# Nanobody substitutions against a Plagiorchiida dynein light chain

Target, dynein light chain from Plagiorchiida: MGEVSAIVEGCTMNDEMLEEAVAVSSEAMQQFTLNKDIAAYVKREFDKKYDKSWHCVVGRDYGSFVTHETEHFVDFRLEGLAFLLFKTV

Starting nanobody: EVQLVESGGGLVQPGRSLTLSCAASGFTSSNYPMGWYRQAPGKQRELVAAISSGGTYYADSVKGRFTISRDNAKNSIYLQMNSLRPEDTALYYCARILELRGIPIALYWGQGTQVTVSS

In silico complex, binder last:
Amino acid sequence: MGEVSAIVEGCTMNDEMLEEAVAVSSEAMQQFTLNKDIAAYVKREFDKKYDKSWHCVVGRDYGSFVTHETEHFVDFRLEGLAFLLFKTV
Amino acid sequence: EVQLVESGGGLVQPGRSLTLSCAASGFTSSNYPMGWYRQAPGKQRELVAAISSGGTYYADSVKGRFTISRDNAKNSIYLQMNSLRPEDTALYYCARILELRGIPIALYWGQGTQVTVSS
């Protein structure tokens, strides 16, 4: 059990997809420092694994409201960054 | 339906003790890692203590003062908080944790119980 924890604020994904979202986001944070590059990495990995079209927003303090495909949405915090990840047609 | 209900918070003087309780329903809590998180005003929610089949975890700020435990017959999780300090003031949440790929994921939450440590 590590010191770092992902704090889920909203989720319609199944557990496997949620675990992948957190893992890929952690991997992105290790490789990139700019939030736009982190978001691009996460979006691209999800497009590859779960088909297009995914969207990812990364930041520290923002409001959001989006329409998404059923069971393809998550909003979580990891290491002080908020991640919004969702799929549309 | 997964539900977690925290209780036992209150106003206490520094150096005193409190025991927080978390009643779980809709699932068997012994089958999952469970944890206590806290959120002080203006701060991020942080993991305070966790319990799983592999053992217990405590944040450095509470080691030696707080003890997490569970009572499987009551489907309940507890946090014994001793030697309370003003910096322990926070809203305390019970959570069910996903324990895969090494990063704990706190997905299911209670509404929290307030602990205020003040003279």

The site combined a target strand, running through S5, A6, I7 and V8, with a neighbouring helix carrying D15, L18, E19, V22 and A23. The binder's CDR3 paired with the strand through backbone hydrogen bonds and laid side chains against the helix. Binder framework residues Y37 and W109 also met the strand, while CDR2 reached the target's N-terminus.

Structures and outcomes were computed rather than measured, with each change in binding reflecting how a predictive model rated that mutant's interface. Numbering is sequential along each chain and follows no antibody scheme. All substitutions were in the binder, and each mutant was built from and compared with the running best, initially the starting nanobody.

## 1. I103Y and I105E

Binder I103 lay against target S5 and V22, and I105 sat among target A6, L18, E19 and V22. Together, the substitutions sharply lowered predicted affinity. The mutant could not be placed reliably, so its contacts were unknown. A charge in a largely hydrophobic groove, a bulky ring beside it, or both could have been responsible.

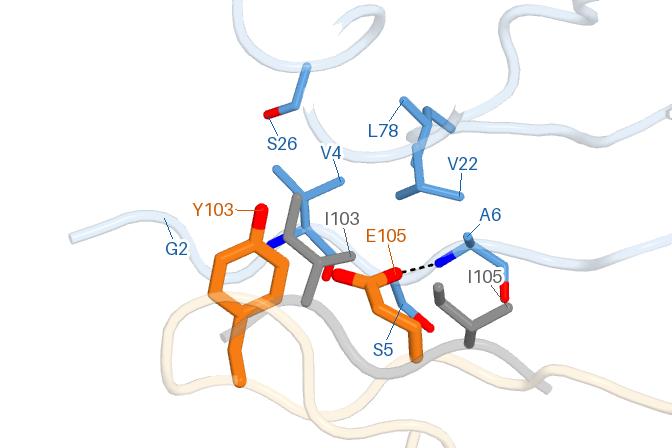
Binder I103Y and I105E near target S5, A6 and V22, with old side chains in gray, new ones in orange and target residues in blue. In every panel, a dashed line is a polar contact in that particular model; the description keeps to bonds found in a majority of the models.

## 2. L98D and I105L

Binder L98 touched target D15, while I105 spanned the gap between strand and helix. In the model, this pair seemed to hurt binding. D98 had no stable partner, L105 kept only target A6, and binder Y37 lost target S5. Aspartate may have been repelled by the acidic helix, and leucine's different branching may have fitted the groove less well.

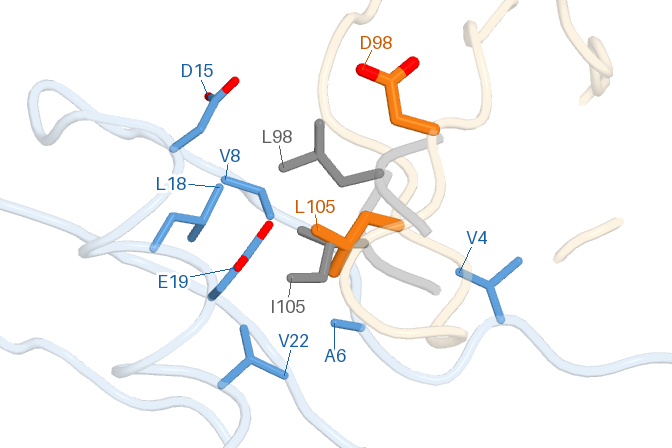
Binder L98D and I105L with target A6, D15, L18, E19 and V22.

## 3. L107R

Binder L107 rested on target V8 and L18. Given L107R, the model expected improved binding, and the mutant became the running best.

Arginine kept those contacts, reached target C11, hydrogen-bonded to the backbone of target M13 and formed a salt bridge with target D15. It probably suited this spot because its aliphatic stem could cover the hydrophobic surface while its charged tip reached the polar groups beyond.

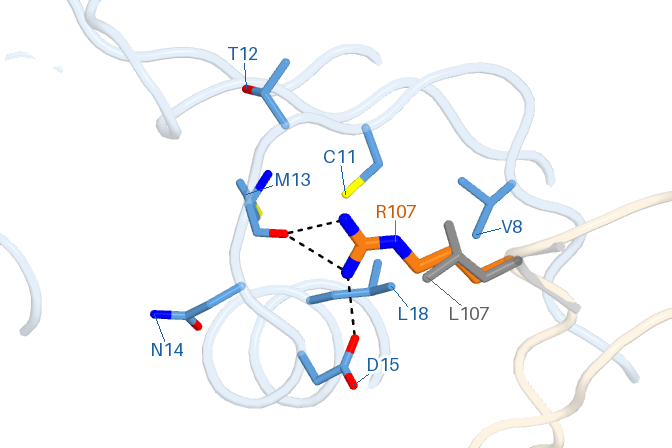
Binder L107R with target V8, C11, M13, D15 and L18.

## 4. L98Q and R107F

Binder L98 contacted target D15 and L18, and R107 stretched from target V8 to D15. This variant was predicted to bind much less strongly. Q98 hydrogen-bonded to target D15, but F107 retained only target V8 and C11, and binder Y37 lost target S5. Phenylalanine cannot replace arginine's hydrogen bond or salt bridge, which was a plausible cost, though Q98 may have contributed.

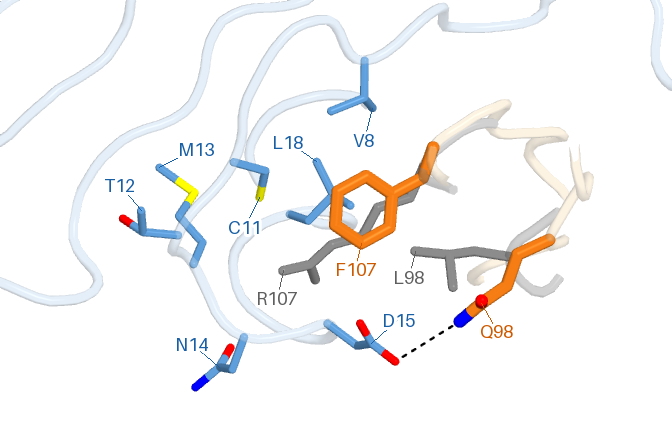
Binder L98Q and R107F with target V8, C11, M13, D15 and L18.

## 5. Y57W and I105W

Binder Y57, in CDR2, touched target M1, and I105 occupied the groove between target A6 and the helix. The model suggested that these substitutions severely hindered recognition of the target. No dependable binding arrangement emerged. Tryptophan may have been too large for the groove, although its effect there could not be separated from that at position 57.

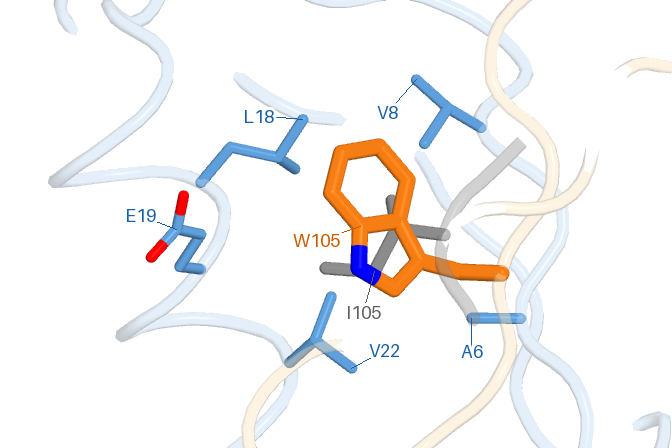
Binder I105W with target A6, V8, L18, E19 and V22.

## 6. I103V and R107V

Binder I103 met target S5 and V22, while R107 engaged target V8, C11, M13, D15 and L18. Changing both to valine lowered predicted affinity. V103 kept its neighbours and added target V4 and A6, whereas V107 only grazed target V8 and L18. The contacts pointed to lost reach and charge at position 107 as the likelier cause.

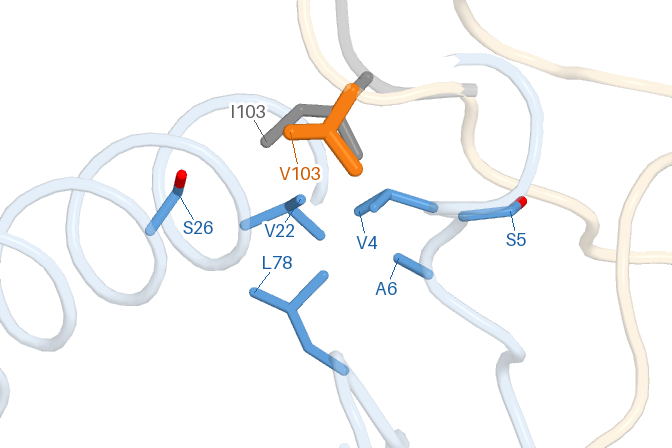
Binder I103V with target V4, S5, A6 and V22.

## 7. G102Q and P104I

Binder G102 had no persistent contact. P104 lay against target M1 and S5 and paired with the backbone of target A6. The combination seemed to help modelled binding and joined R107 in the running best.

Q102 and I104 both formed backbone hydrogen bonds with target V4, and I104 kept the bond to target A6 while touching target E3. Binder L100 also gained target V22 and A23. Proline lacks a backbone NH and glycine is very flexible, so replacing them plausibly allowed a longer, steadier strand pairing.

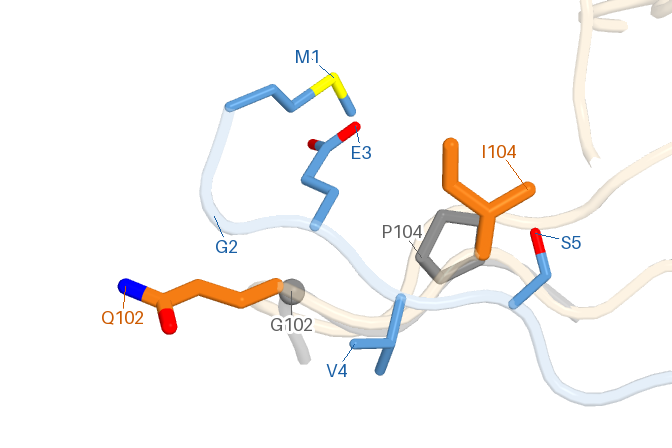
Binder G102Q and P104I with target M1, E3, V4 and S5.

## 8. L98N and R107L

Binder L98 leaned on target D15, which was also the salt-bridge partner of R107. With these substitutions, the model expected diminished binding. N98 hydrogen-bonded to target E19, but L107 reached only target V8 and L18, and binder Q102 lost its bond to target V4. The result agreed with the preference for arginine in mutant 3 and left asparagine's own effect unresolved.

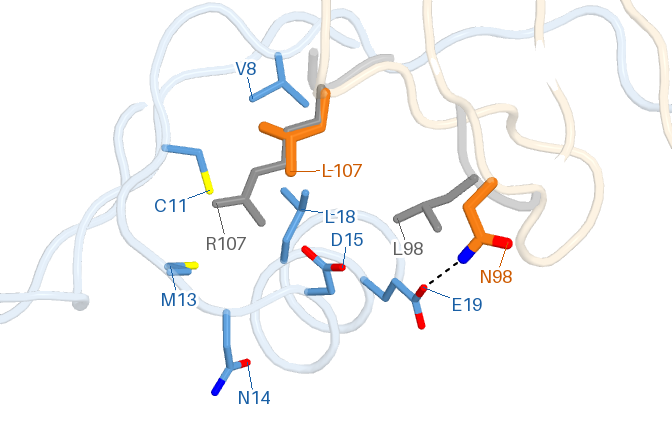
Binder L98N and R107L with target V8, D15, L18 and E19.

## 9. S52N and Y57K

In the binder's CDR2, S52 made no lasting contact and Y57 rested on target M1. The variant was predicted to bind more strongly, and both substitutions were carried forward. N52 likewise had no regular partner, while K57 hydrogen-bonded to the backbone of target G2. A flexible, positive side chain may have suited the target's N-terminal segment, with acidic E3 nearby, but an indirect contribution from N52 remained possible.

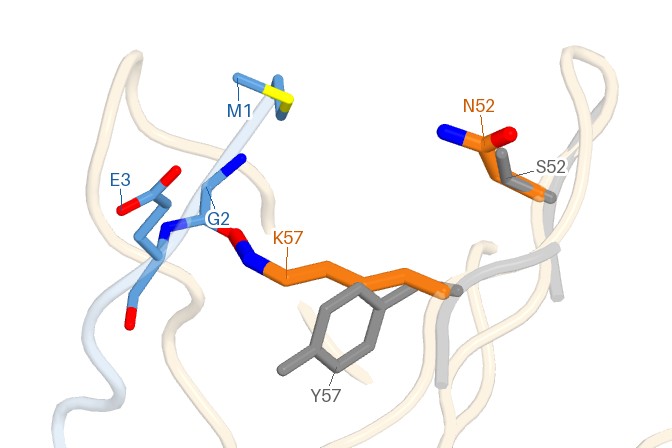
Binder S52N and Y57K with target M1, G2 and E3.

## 10. I104P

In the running best, binder I104 touched target G2 and paired with the backbone of target V4 and A6. The model suggested that restoring proline hindered recognition. P104 touched target S5 and kept the A6 bond but lost the one to V4. Binder Q102 also lost a backbone bond to target E3, and L100 came away from target V22 and A23. This single substitution supported the idea that the longer pairing needed a backbone NH at position 104.

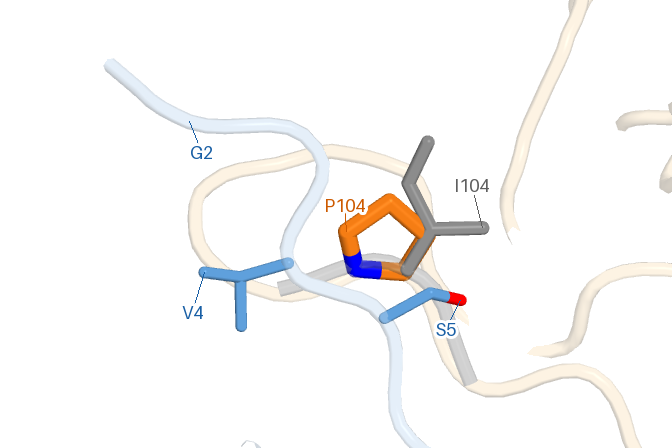
Binder I104P with target G2, V4 and S5.

## 11. R101G and Q102G

Binder R101 only brushed target G2, while Q102 paired with the backbone of target E3 and V4. The glycines left predicted affinity about unchanged, and the running best was retained. G101 remained marginal, and G102 made only faint contact with target G2 through V4. The contacts did not explain why losing backbone bonds carried no clear cost.

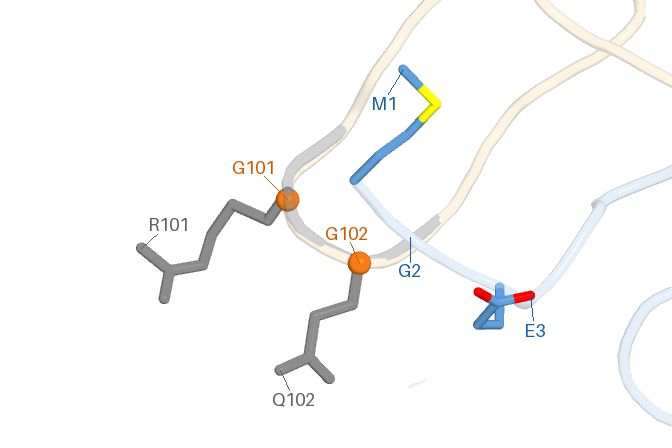
Binder R101G and Q102G with target M1, G2 and E3.

## 12. I103V and A106K

Binder I103 touched target V22, and A106 paired with the backbone of target A6 and V8. These changes seemed to hurt predicted binding badly, and the model settled on no trustworthy complex. Since V103 had been accommodated in mutant 6, suspicion fell on lysine, which may have crowded the paired strands. It was not tested alone.

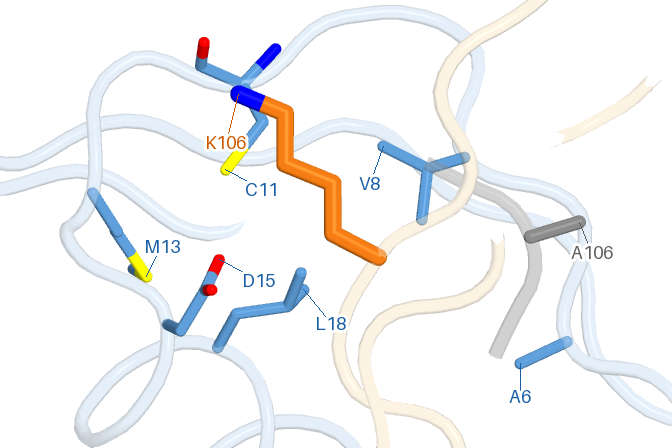
Binder A106K, overlaid on the earlier design's pose, with target A6, V8, C11 and L18.

## 13. L98P and I105T

Binder L98 contacted target D15, and I105 lay against target L18, E19 and V22. For this pair, the model expected greatly diminished binding. The mutant's position was too uncertain to assign contacts. Proline may have distorted CDR3, while threonine, though branched like isoleucine, would bring a hydroxyl and less hydrophobic surface to the groove.

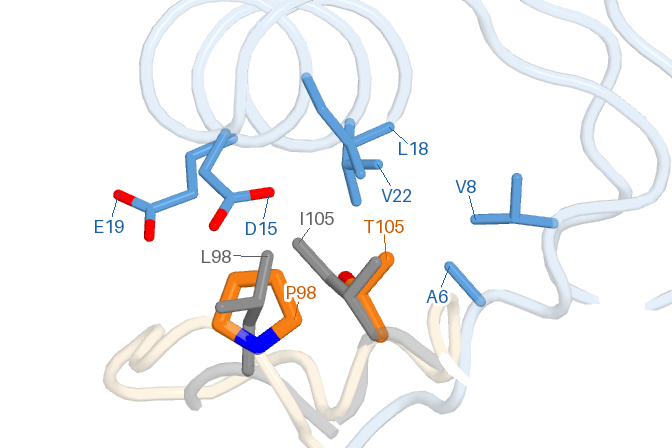
Binder L98P and I105T with target D15, L18, E19 and V22.

## 14. Q102G

Binder Q102 made backbone hydrogen bonds with target E3 and V4. The Q102G variant was predicted to bind less strongly. Glycine kept only the bond to target V4, and binder L100 lost target V22, perhaps because the loop was looser. Mutant 11 had carried the same substitution on the same background without a clear penalty, which suggested that R101G had compensated there.

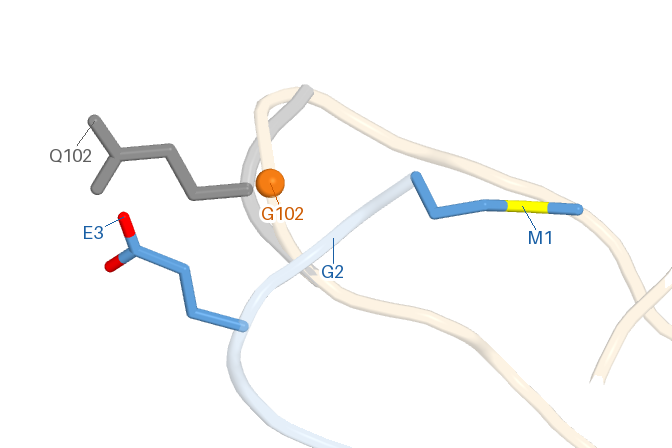
Binder Q102G with target M1, G2 and E3.

## 15. L100G and R107L

Binder L100 covered target E19, V22 and A23, while the tip of R107 held target M13 and D15. The model suggested that the pair greatly hindered recognition. G100 scarcely reached target E19, L107 kept only nonpolar contacts with target V8, C11 and L18, and binder Y37 lost target S5. Weakening the hold on the helix at both positions probably outweighed a new salt bridge between binder K57 and target E3.

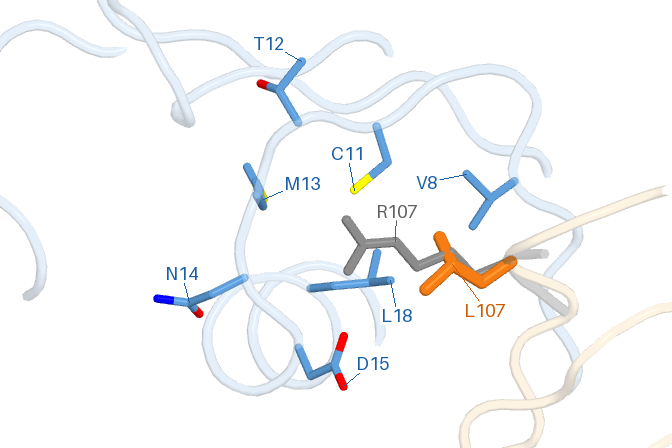
Binder R107L with target V8, C11, M13, D15 and L18.

## 16. L100I and R107N

Binder L100 lay along target E19, V22 and A23, and R107 contacted target V8, C11, M13, D15 and L18. These substitutions lowered computed affinity. I100 retained only target E19, and N107 only target V8 and L18. Isoleucine's branching may have limited its reach along the helix, while short, neutral asparagine could not reproduce arginine's salt bridge.

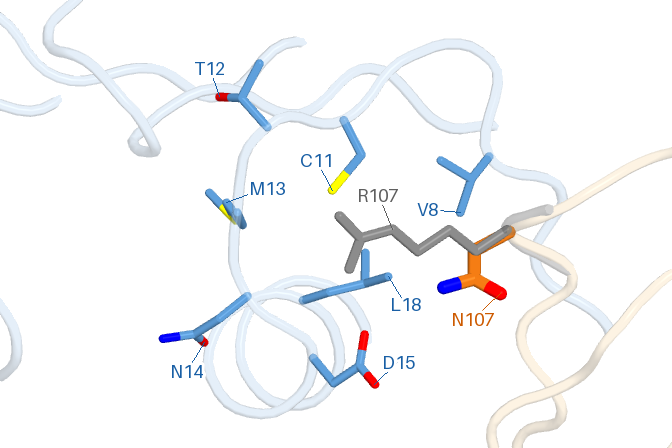
Binder R107N with target V8, C11, M13, D15 and L18.

## 17. L98H and R101G

Binder L98 touched target D15, and R101 had only a glancing contact with target G2. The variant was predicted to bind more strongly and became the running best.

H98 both lay against target E19 and hydrogen-bonded to it, while G101 had no regular partner. Histidine's polar ring may have suited this acidic surface better than leucine did. However, mutants 11 and 14 hinted at a benefit from R101G, so neither substitution could take sole credit.

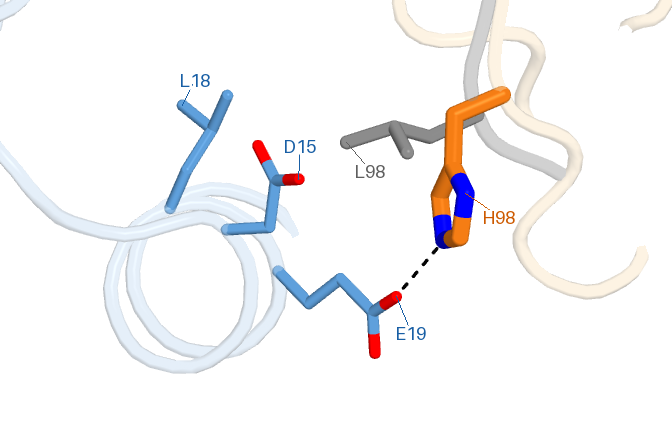
Binder L98H with target D15, L18 and E19.

## Overall best design

Mutant 17 ranked highest, with far better predicted binding than the start and a confidently modelled interface. It carried S52N, Y57K, L98H, R101G, G102Q, P104I and L107R.

Final nanobody: EVQLVESGGGLVQPGRSLTLSCAASGFTSSNYPMGWYRQAPGKQRELVAAINSGGTKYADSVKGRFTISRDNAKNSIYLQMNSLRPEDTALYYCARIHELGQIIIARYWGQGTQVTVSS

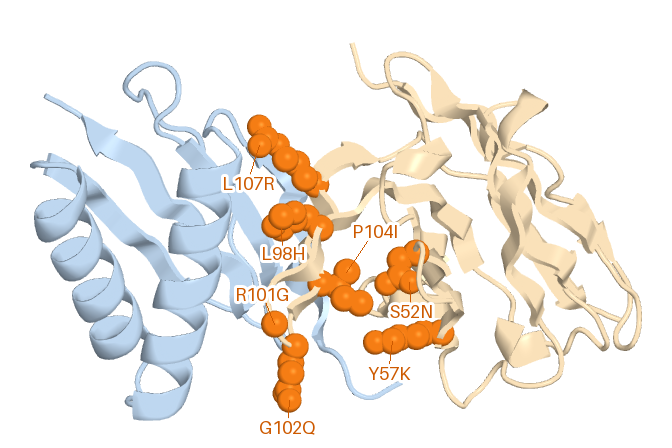
The whole final complex, with the target in pale blue, the binder in pale orange and side chains that differ from the start as orange spheres.

## What this target wants from a binder

The predictions favoured a CDR3 that paired with target V4, A6 and V8 through the backbone of binder positions 102, 104 and 106, flanked by framework Y37 and W109. Single substitutions supported glutamine over glycine at 102 and isoleucine over proline at 104, consistent with a need for a steady backbone free to hydrogen-bond.

Against the helix, they favoured aliphatic side chains, namely binder L100, I103 and I105 around target V22. The clearest side-chain preference was arginine at 107, which combined hydrophobic contact with bonds to target M13 and D15. Hydrogen-bond donors at the edges, binder H98 and K57, appeared in favoured mutants, though only alongside other substitutions.

The predictions argued against proline at 104, glycine at 102 on its own, and uncharged replacements for R107. Every mutant that altered binder L100, I105 or A106 also fared worse, so those residues looked best left in place, with the caution that each was changed only as part of a pair.